# Editing a minibinder against an opioid growth factor receptor-related protein

The target is an opioid growth factor receptor-related protein from Gammaproteobacteria.

Target sequence: HFWLEHDHKYIQVLFPIDEGTKFNQHAPLVTQADREAFANSEELRIAHLKVLDLLLDFWGLQRDGCEISSLLELSPANHVWLKSHDHNQLRLTRAIRSLYLLGNEQIAANLCDFLVAAARETGMVSDKTVEYWRNALKG

Starting minibinder: MSERLSEKKHREDYPELSEFVSEQRKVIKAALKNTGKGSKSRKKFLRALLEAFDEFVDRLLAIRRKQQ

Every structure and binding outcome here comes from computational prediction, with nothing measured in the lab.

## 1. p.Glu16Pro + p.Gln24Tyr + p.Phe56Tyr

In this variant, predicted recognition of the target is far poorer. No reliable binding pose emerges, so only the old contacts can guide us. In the starting binder, Glu16 rests against target His26, Gln24 hydrogen-bonds to the backbone of target Tyr10, and Phe56 sits among target Leu14, Pro16, Phe38 and His48. Proline could disrupt helix 2, and either tyrosine could crowd its site, but their effects cannot be separated.

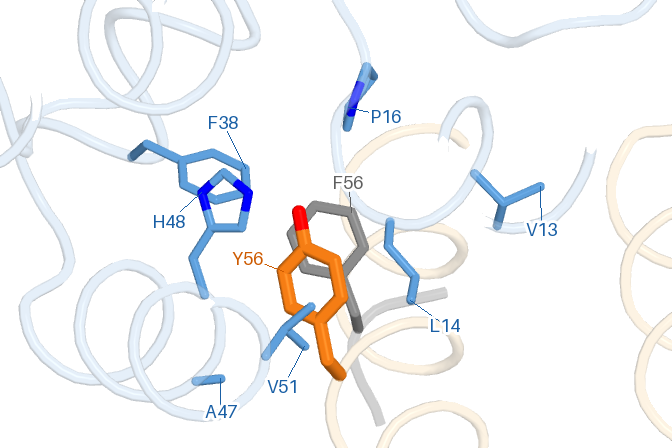
The p.Phe56Tyr edit near target Leu14, Pro16, Phe38 and His48, with the old side chain gray, the new one orange and target residues blue. Throughout, dashed lines are the polar contacts of just the one model drawn; only those that persist from model to model count as bonds in the text.

## 2. p.Ala31Phe + p.Leu46Tyr + p.Phe53Leu

Versus the working design, still the starting sequence, this trio is predicted to bind far worse. Binder Ala31 and Leu46 both lay against target Trp3. Now Phe31 meets target Asp7 instead, and Tyr46 finds no lasting partner. Binder Leu53 keeps the contacts with target Val13 and Leu14, but binder Glu55 loses its salt bridge to target Lys50. The two larger side chains may be unsettling the fit.

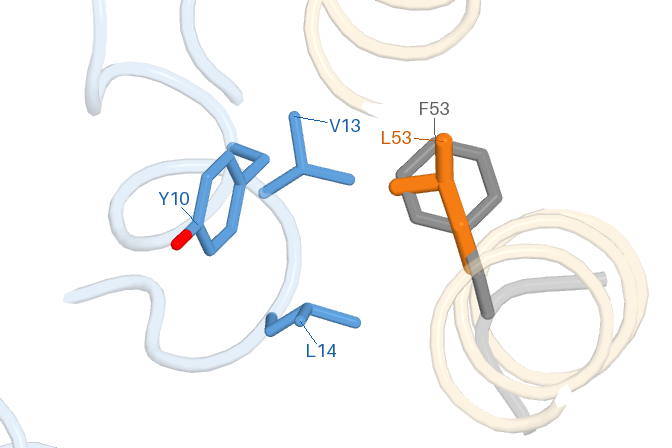
The p.Phe53Leu edit beside target Tyr10, Val13 and Leu14.

## 3. p.Glu16Arg + p.Phe45Val + p.Phe56Tyr

Relative to the working design, this combination probably binds far worse, and the prediction again gives no dependable pose. It reverses a charge beside target His26 and shrinks binder Phe45, which covered target Trp3, Leu4 and Leu54. It also shares Tyr56 with variant 1. A hydroxyl might be unwelcome in that largely nonpolar pocket, though neither variant tests it alone.

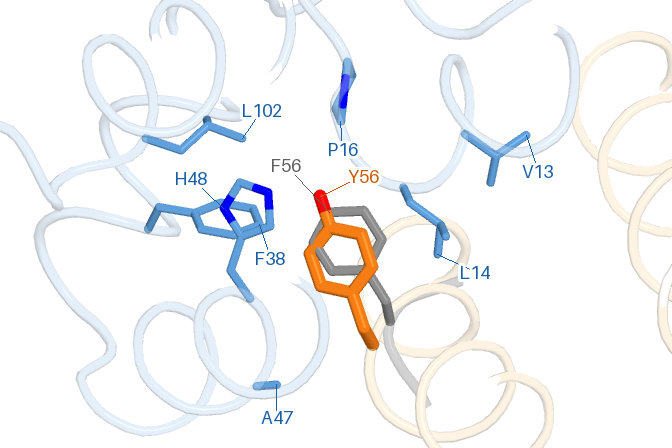
The p.Phe56Tyr edit among target Leu14, Pro16, Phe38 and His48.

## 4. p.Gln24Glu

In the p.Gln24Glu variant, predicted recognition of the target is intact. Glutamate is close to glutamine in shape, and in helix 2 it preserves the contacts with target Lys9 and Tyr10, including the backbone hydrogen bond. It loses target Val13 and brings a negative charge near target Asp7, while binder helix 3 picks up contacts with target Phe2. With no net gain, Gln24 stays.

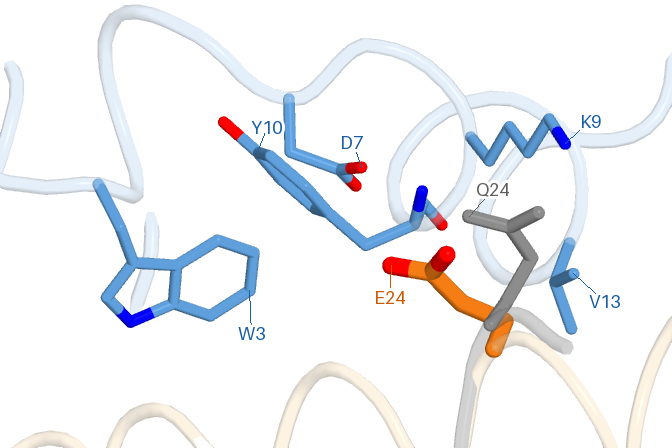
The p.Gln24Glu edit near target Asp7, Lys9, Tyr10 and Val13.

## 5. p.Phe56Val

Versus the working design, p.Phe56Val is predicted to bind far worse. The ring of binder Phe56 reached from helix 3 to target Leu14, Pro16, Phe38 and His48. Valine only grazes target Val13, Leu14 and Val51. It is still hydrophobic, so the likely problem is that it is too short to fill the pocket. Its branching near the backbone also suits helices poorly.

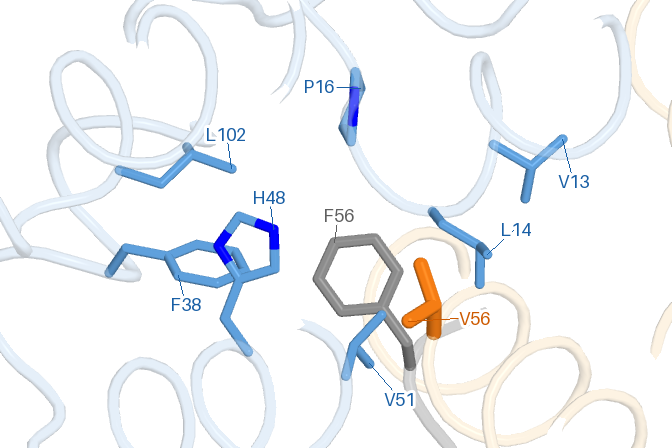
The p.Phe56Val edit with target Val13, Leu14, Pro16, Phe38, His48 and Val51.

## 6. p.Arg59Leu

Relative to the working design, p.Arg59Leu is predicted to bind better. Binder Arg59, in helix 3, lay against target Glu43 and Leu44 and formed a salt bridge with Glu43. Leucine gives up the bridge but touches both residues, and binder Arg42 and Phe45 gain contacts with target Phe2. An exposed salt bridge is often worth little in water, so a nonpolar side chain may serve this surface better. The working design now carries Leu59.

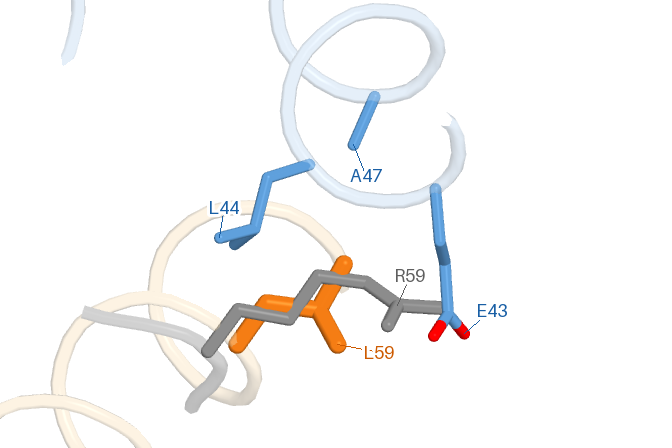
The p.Arg59Leu edit beside target Glu43, Leu44 and Ala47.

## 7. p.Gln24Glu

With Leu59 in place, predicted recognition of the target is poorer in the p.Gln24Glu variant. As before, binder Glu24 keeps the hydrogen bond to target Tyr10, loses target Val13 and sits near the negative charge of target Asp7. This time binder Val21, Ala52 and Phe56 also lose contacts, with target Val13, Val51 and Ala47 respectively. The local chemistry matches variant 4, so those wider losses may explain the different outcome.

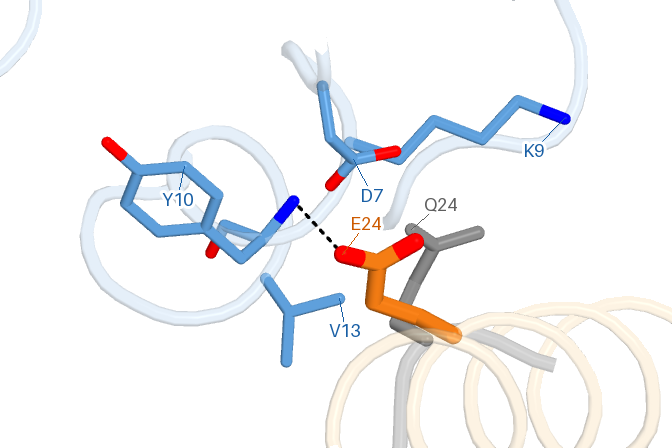
The p.Gln24Glu edit with target Asp7, Lys9, Tyr10 and Val13.

## 8. p.Phe20Glu

Versus the working design, p.Phe20Glu is expected to bind worse. Binder Phe20, in helix 2, spanned target Lys9, Gln12 and Val13 on one side and the loop around target His26, Ala27 and Pro28 on the other. Glutamate keeps His26 and hydrogen-bonds to target Asn24, but leaves the rest uncovered. That bond apparently does not pay for bringing a charge into a partly nonpolar groove.

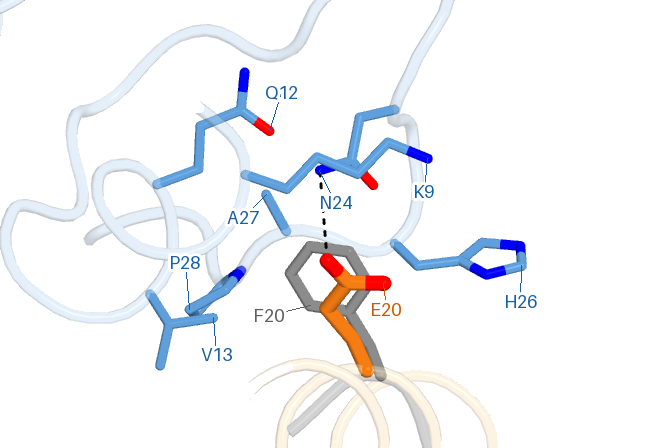
The p.Phe20Glu edit between target Val13 and the loop bearing Asn24, His26 and Pro28.

## 9. p.Asp13Gln

Relative to the working design, p.Asp13Gln probably binds the same, according to the prediction. Binder position 13 lies in helix 1, and neither side chain makes lasting contact with the target. Removing a charge here seems to matter little, and the edit is not kept.

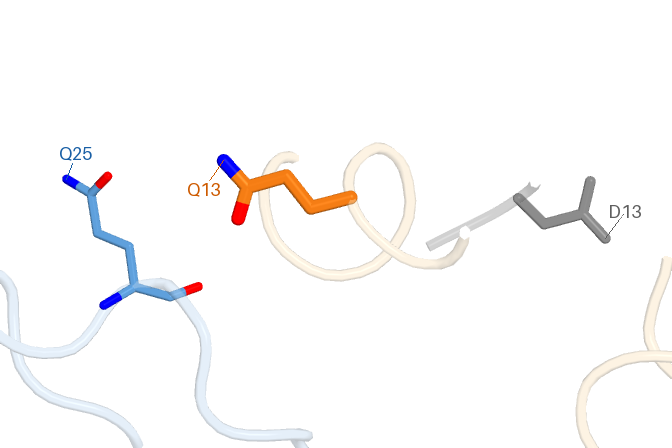
The p.Asp13Gln edit and target Gln25, with the old binder overlaid on the new pose.

## 10. p.Glu16Lys + p.Gln24Glu + p.Arg64Ala

In this variant, predicted recognition of the target is far poorer. Binder Lys16 still touches target His26, and binder Glu24 again approaches target Asp7. The sharpest change is toward the end of helix 3, where binder Arg64 formed a salt bridge with target Asp34 and a hydrogen bond to the backbone of target Leu29. Alanine can make neither. That loss is a plausible cause, though Glu24 already carries a penalty in this background.

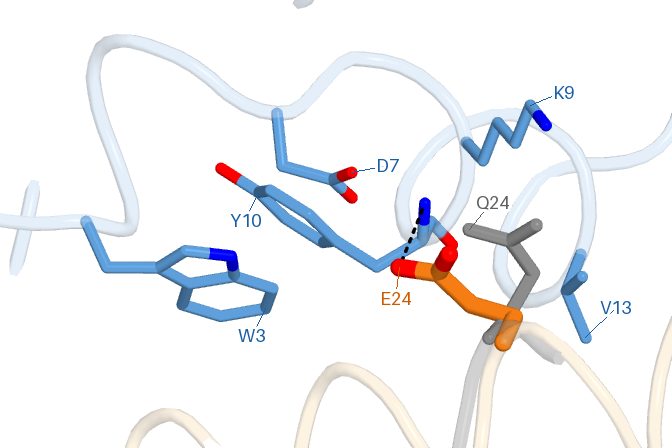
The p.Gln24Glu edit near target Trp3, Asp7, Lys9 and Tyr10.

## 11. p.Arg64Asp

Versus the working design, p.Arg64Asp is predicted to bind far worse. Both of the arginine's polar links disappear, and a negative charge now faces target Asp34, likely turning attraction into repulsion. Contacts also fall away elsewhere, including that between binder Phe20 and target Gln12. Unlike the salt bridge at binder position 59, this one looks important.

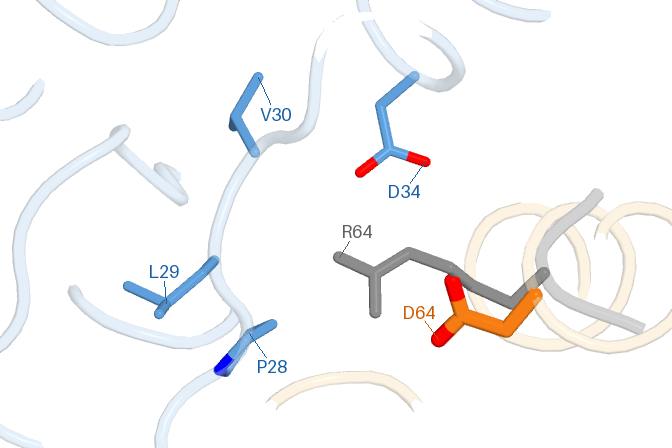
The p.Arg64Asp edit beside target Leu29 and Asp34.

## 12. p.His10Asn + p.Leu60Met + p.Ile63Ala

Relative to the working design, this trio is predicted to bind better. Binder position 10 stays clear of the target. In helix 3, Leu60 brushed target Pro28 and Phe38, and the flexible Met60 also reaches lightly to target Pro16 and Leu44. Binder Ile63 pressed against target Ala37, Phe38 and Leu44, whereas Ala63 only skims Ala37 and Leu44.

Trimming one side chain may let its neighbor settle in, but the contacts do not clearly explain the gain, particularly as those with target Phe2 and Phe58 are lost. All three edits enter the working design, with none credited individually.

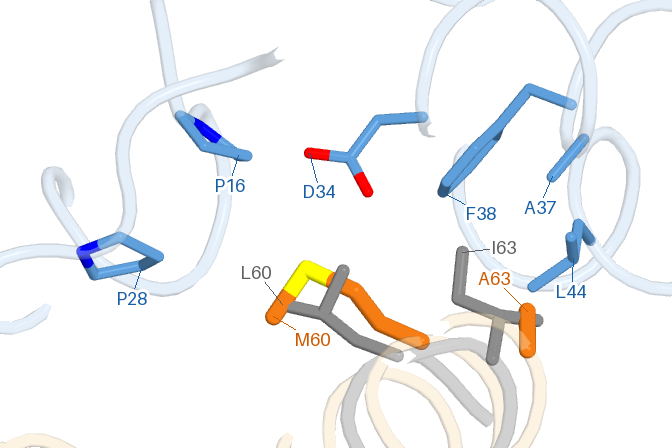
The p.Leu60Met and p.Ile63Ala edits near target Pro16, Pro28, Ala37, Phe38 and Leu44.

## 13. p.Phe20Glu

In the p.Phe20Glu variant of the updated design, predicted recognition of the target is poorer. Glutamate again trades the ring's broad coverage for a hydrogen bond to target Asn24 and a contact with target His26, and binder Val21 again loses target Val13. A new hydrogen bond from binder Gln67 to the backbone of target Ala33 does not make up the difference.

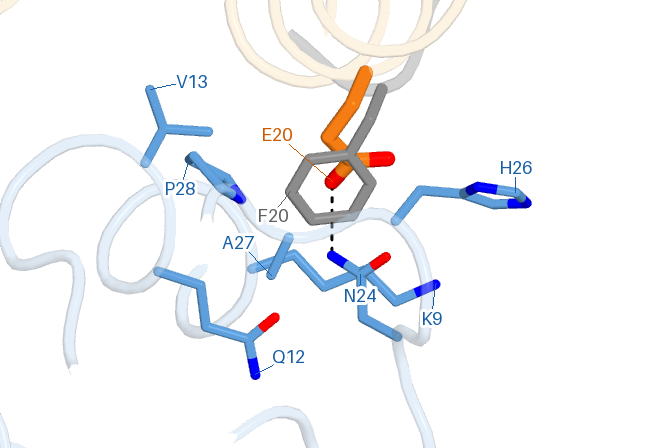
The p.Phe20Glu edit with target Val13, Asn24, His26 and Pro28.

## 14. p.Ala48Asp

Versus the working design, p.Ala48Asp is expected to bind equally well. Binder position 48, in helix 3, touches target Leu54 before and after. A charge beside leucine might seem costly, but this spot is probably open enough for the carboxylate to stay in water. Ala48 is retained.

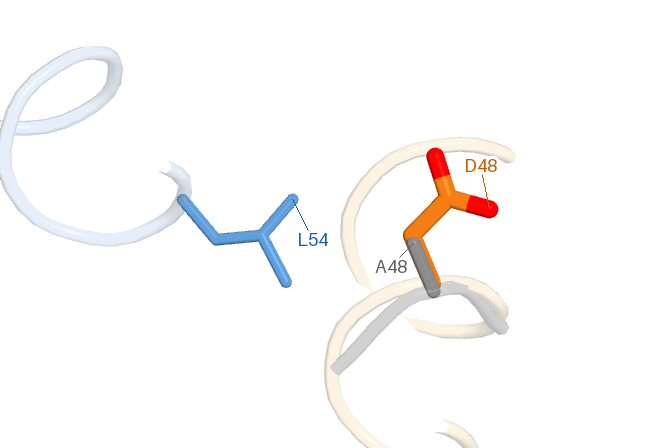
The p.Ala48Asp edit beside target Leu54.

## 15. p.Phe56Leu

Relative to the working design, p.Phe56Leu probably binds the same in the model. Binder Leu56 loses target Pro16 but holds on to target Leu14, Phe38, Ala47 and His48. Compared with valine in variant 5, it reaches deeper, suggesting that the pocket needs sufficient hydrophobic bulk more than an aromatic ring. Phe56 stays.

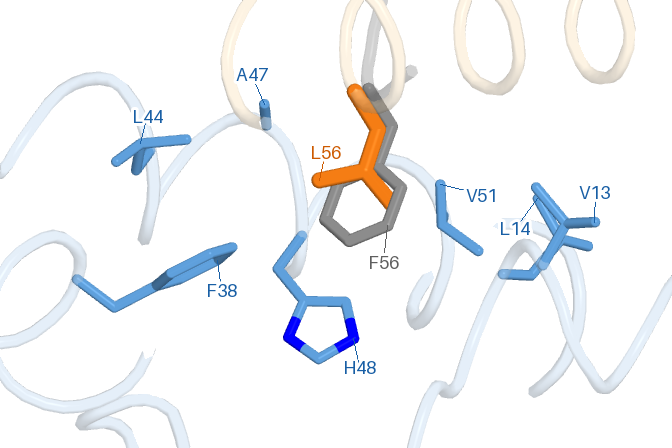
The p.Phe56Leu edit among target Leu14, Phe38, Ala47 and His48.

## 16. p.Arg64Tyr

In the p.Arg64Tyr variant, predicted recognition of the target is far poorer. Binder Tyr64 leans against target Asp34, but the salt bridge and the hydrogen bond to target Leu29 are gone. Since tyrosine is neutral, repulsion is not needed for a large drop. Losing arginine's polar interactions may be enough.

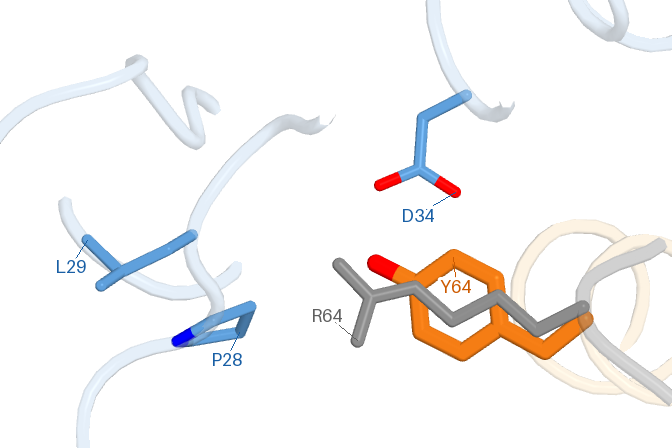
The p.Arg64Tyr edit near target Pro28, Leu29 and Asp34.

## 17. p.Phe20Ala + p.Val21Ala + p.Arg64Lys

Versus the working design, this combination is predicted to bind about equally well. Binder Ala20 and Ala21 only brush target Val13, with Ala20 also grazing target Pro28. Binder Lys64 keeps the salt bridge to target Asp34 without the Leu29 hydrogen bond, and binder Gln67 adds a hydrogen bond to Asp34.

Positive charge thus seems the essential feature at position 64. The result also suggests that Glu20 suffered from more than the missing ring, perhaps from its charge, although these edits could be offsetting one another. None is kept.

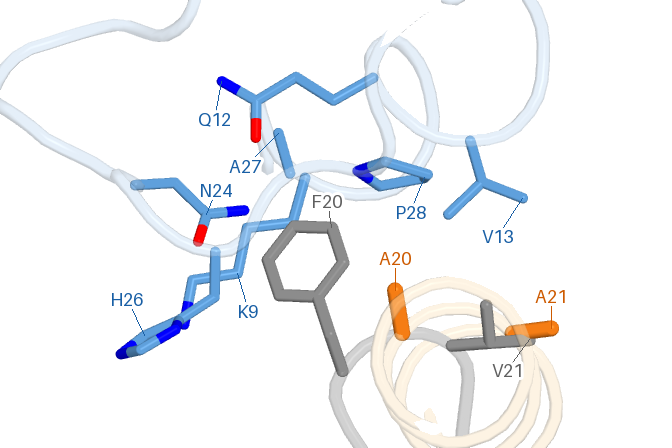
The p.Phe20Ala and p.Val21Ala edits near target Val13, His26 and Pro28.

## 18. p.Leu59Met

Relative to the working design, p.Leu59Met probably binds the same, as modelled. In this background binder Leu59 touches target Glu43, and the longer methionine adds target Leu44 and Ala47. The wider reach brings no clear benefit, perhaps because a flexible chain costs more to hold still. Either nonpolar residue appears to fit, and Leu59 remains.

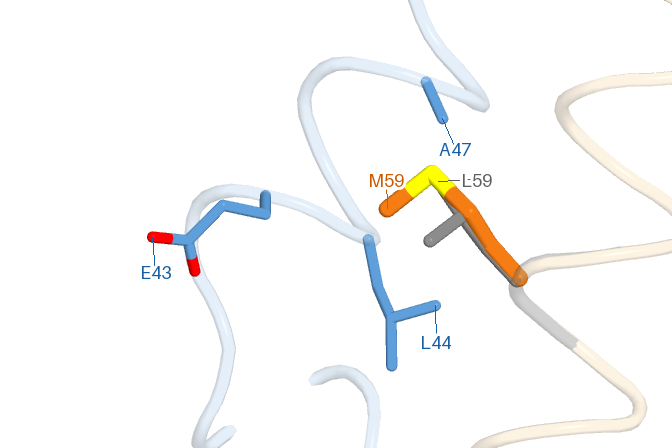
The p.Leu59Met edit beside target Glu43, Leu44 and Ala47.

## 19. p.Phe53Leu

In the p.Phe53Leu variant, predicted recognition of the target is intact. Binder Leu53 covers target Val13 and Leu14 from helix 3, as the ring did. This points toward p.Ala31Phe or p.Leu46Tyr as the trouble in variant 2, although the background has since changed. Phe53 is retained.

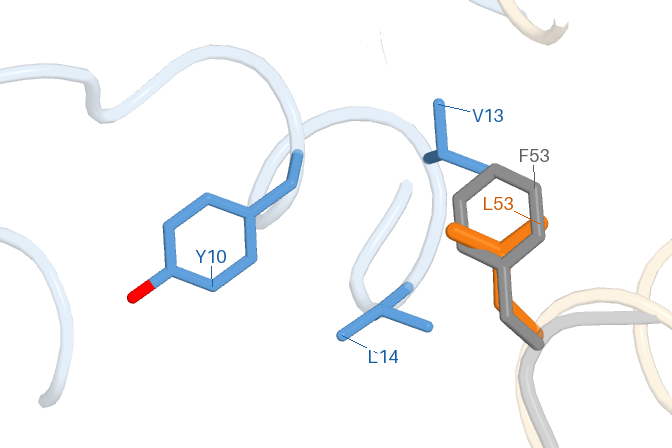
The p.Phe53Leu edit with target Tyr10, Val13 and Leu14.

## The final design

The best design is variant 12, carrying p.His10Asn + p.Arg59Leu + p.Leu60Met + p.Ile63Ala. It is predicted to bind far better than the starting minibinder, with a confidently modelled interface.

Final sequence: MSERLSEKKNREDYPELSEFVSEQRKVIKAALKNTGKGSKSRKKFLRALLEAFDEFVDLMLAARRKQQ

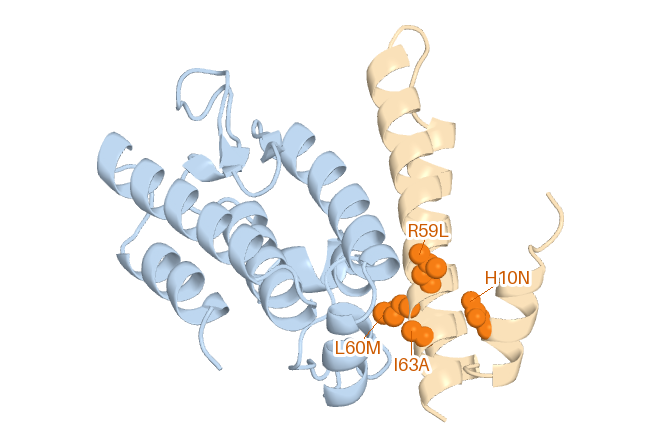
The final complex, with the target pale blue, the binder pale orange and side chains that differ from the start shown as orange spheres.

## What this target wants

The predictions favor a hydrophobic center on binder helix 3. Position 56 needs enough reach to fill the pocket around target Leu14, Phe38 and His48, which phenylalanine and leucine have and valine lacks. Either phenylalanine or leucine suits position 53, over target Val13 and Leu14. At position 59, leucine is favored over arginine despite the nearby target Glu43, and methionine does as well as leucine. Met60 and Ala63 are supported only as a package with Asn10.

The models also strongly favor a positive charge at binder position 64, facing target Asp34. Arginine works, and lysine is tolerated in the one combination tested. Aspartate and tyrosine fare far worse, as does the variant containing alanine.

On binder helix 2, the predictions favor neutral Gln24, bonded to the backbone of target Tyr10, and a nonpolar residue at position 20. Glutamate is best avoided at both, since it is predicted to hurt at 20 and at best break even at 24. Binder positions 13 and 48 appear more forgiving of a change in charge.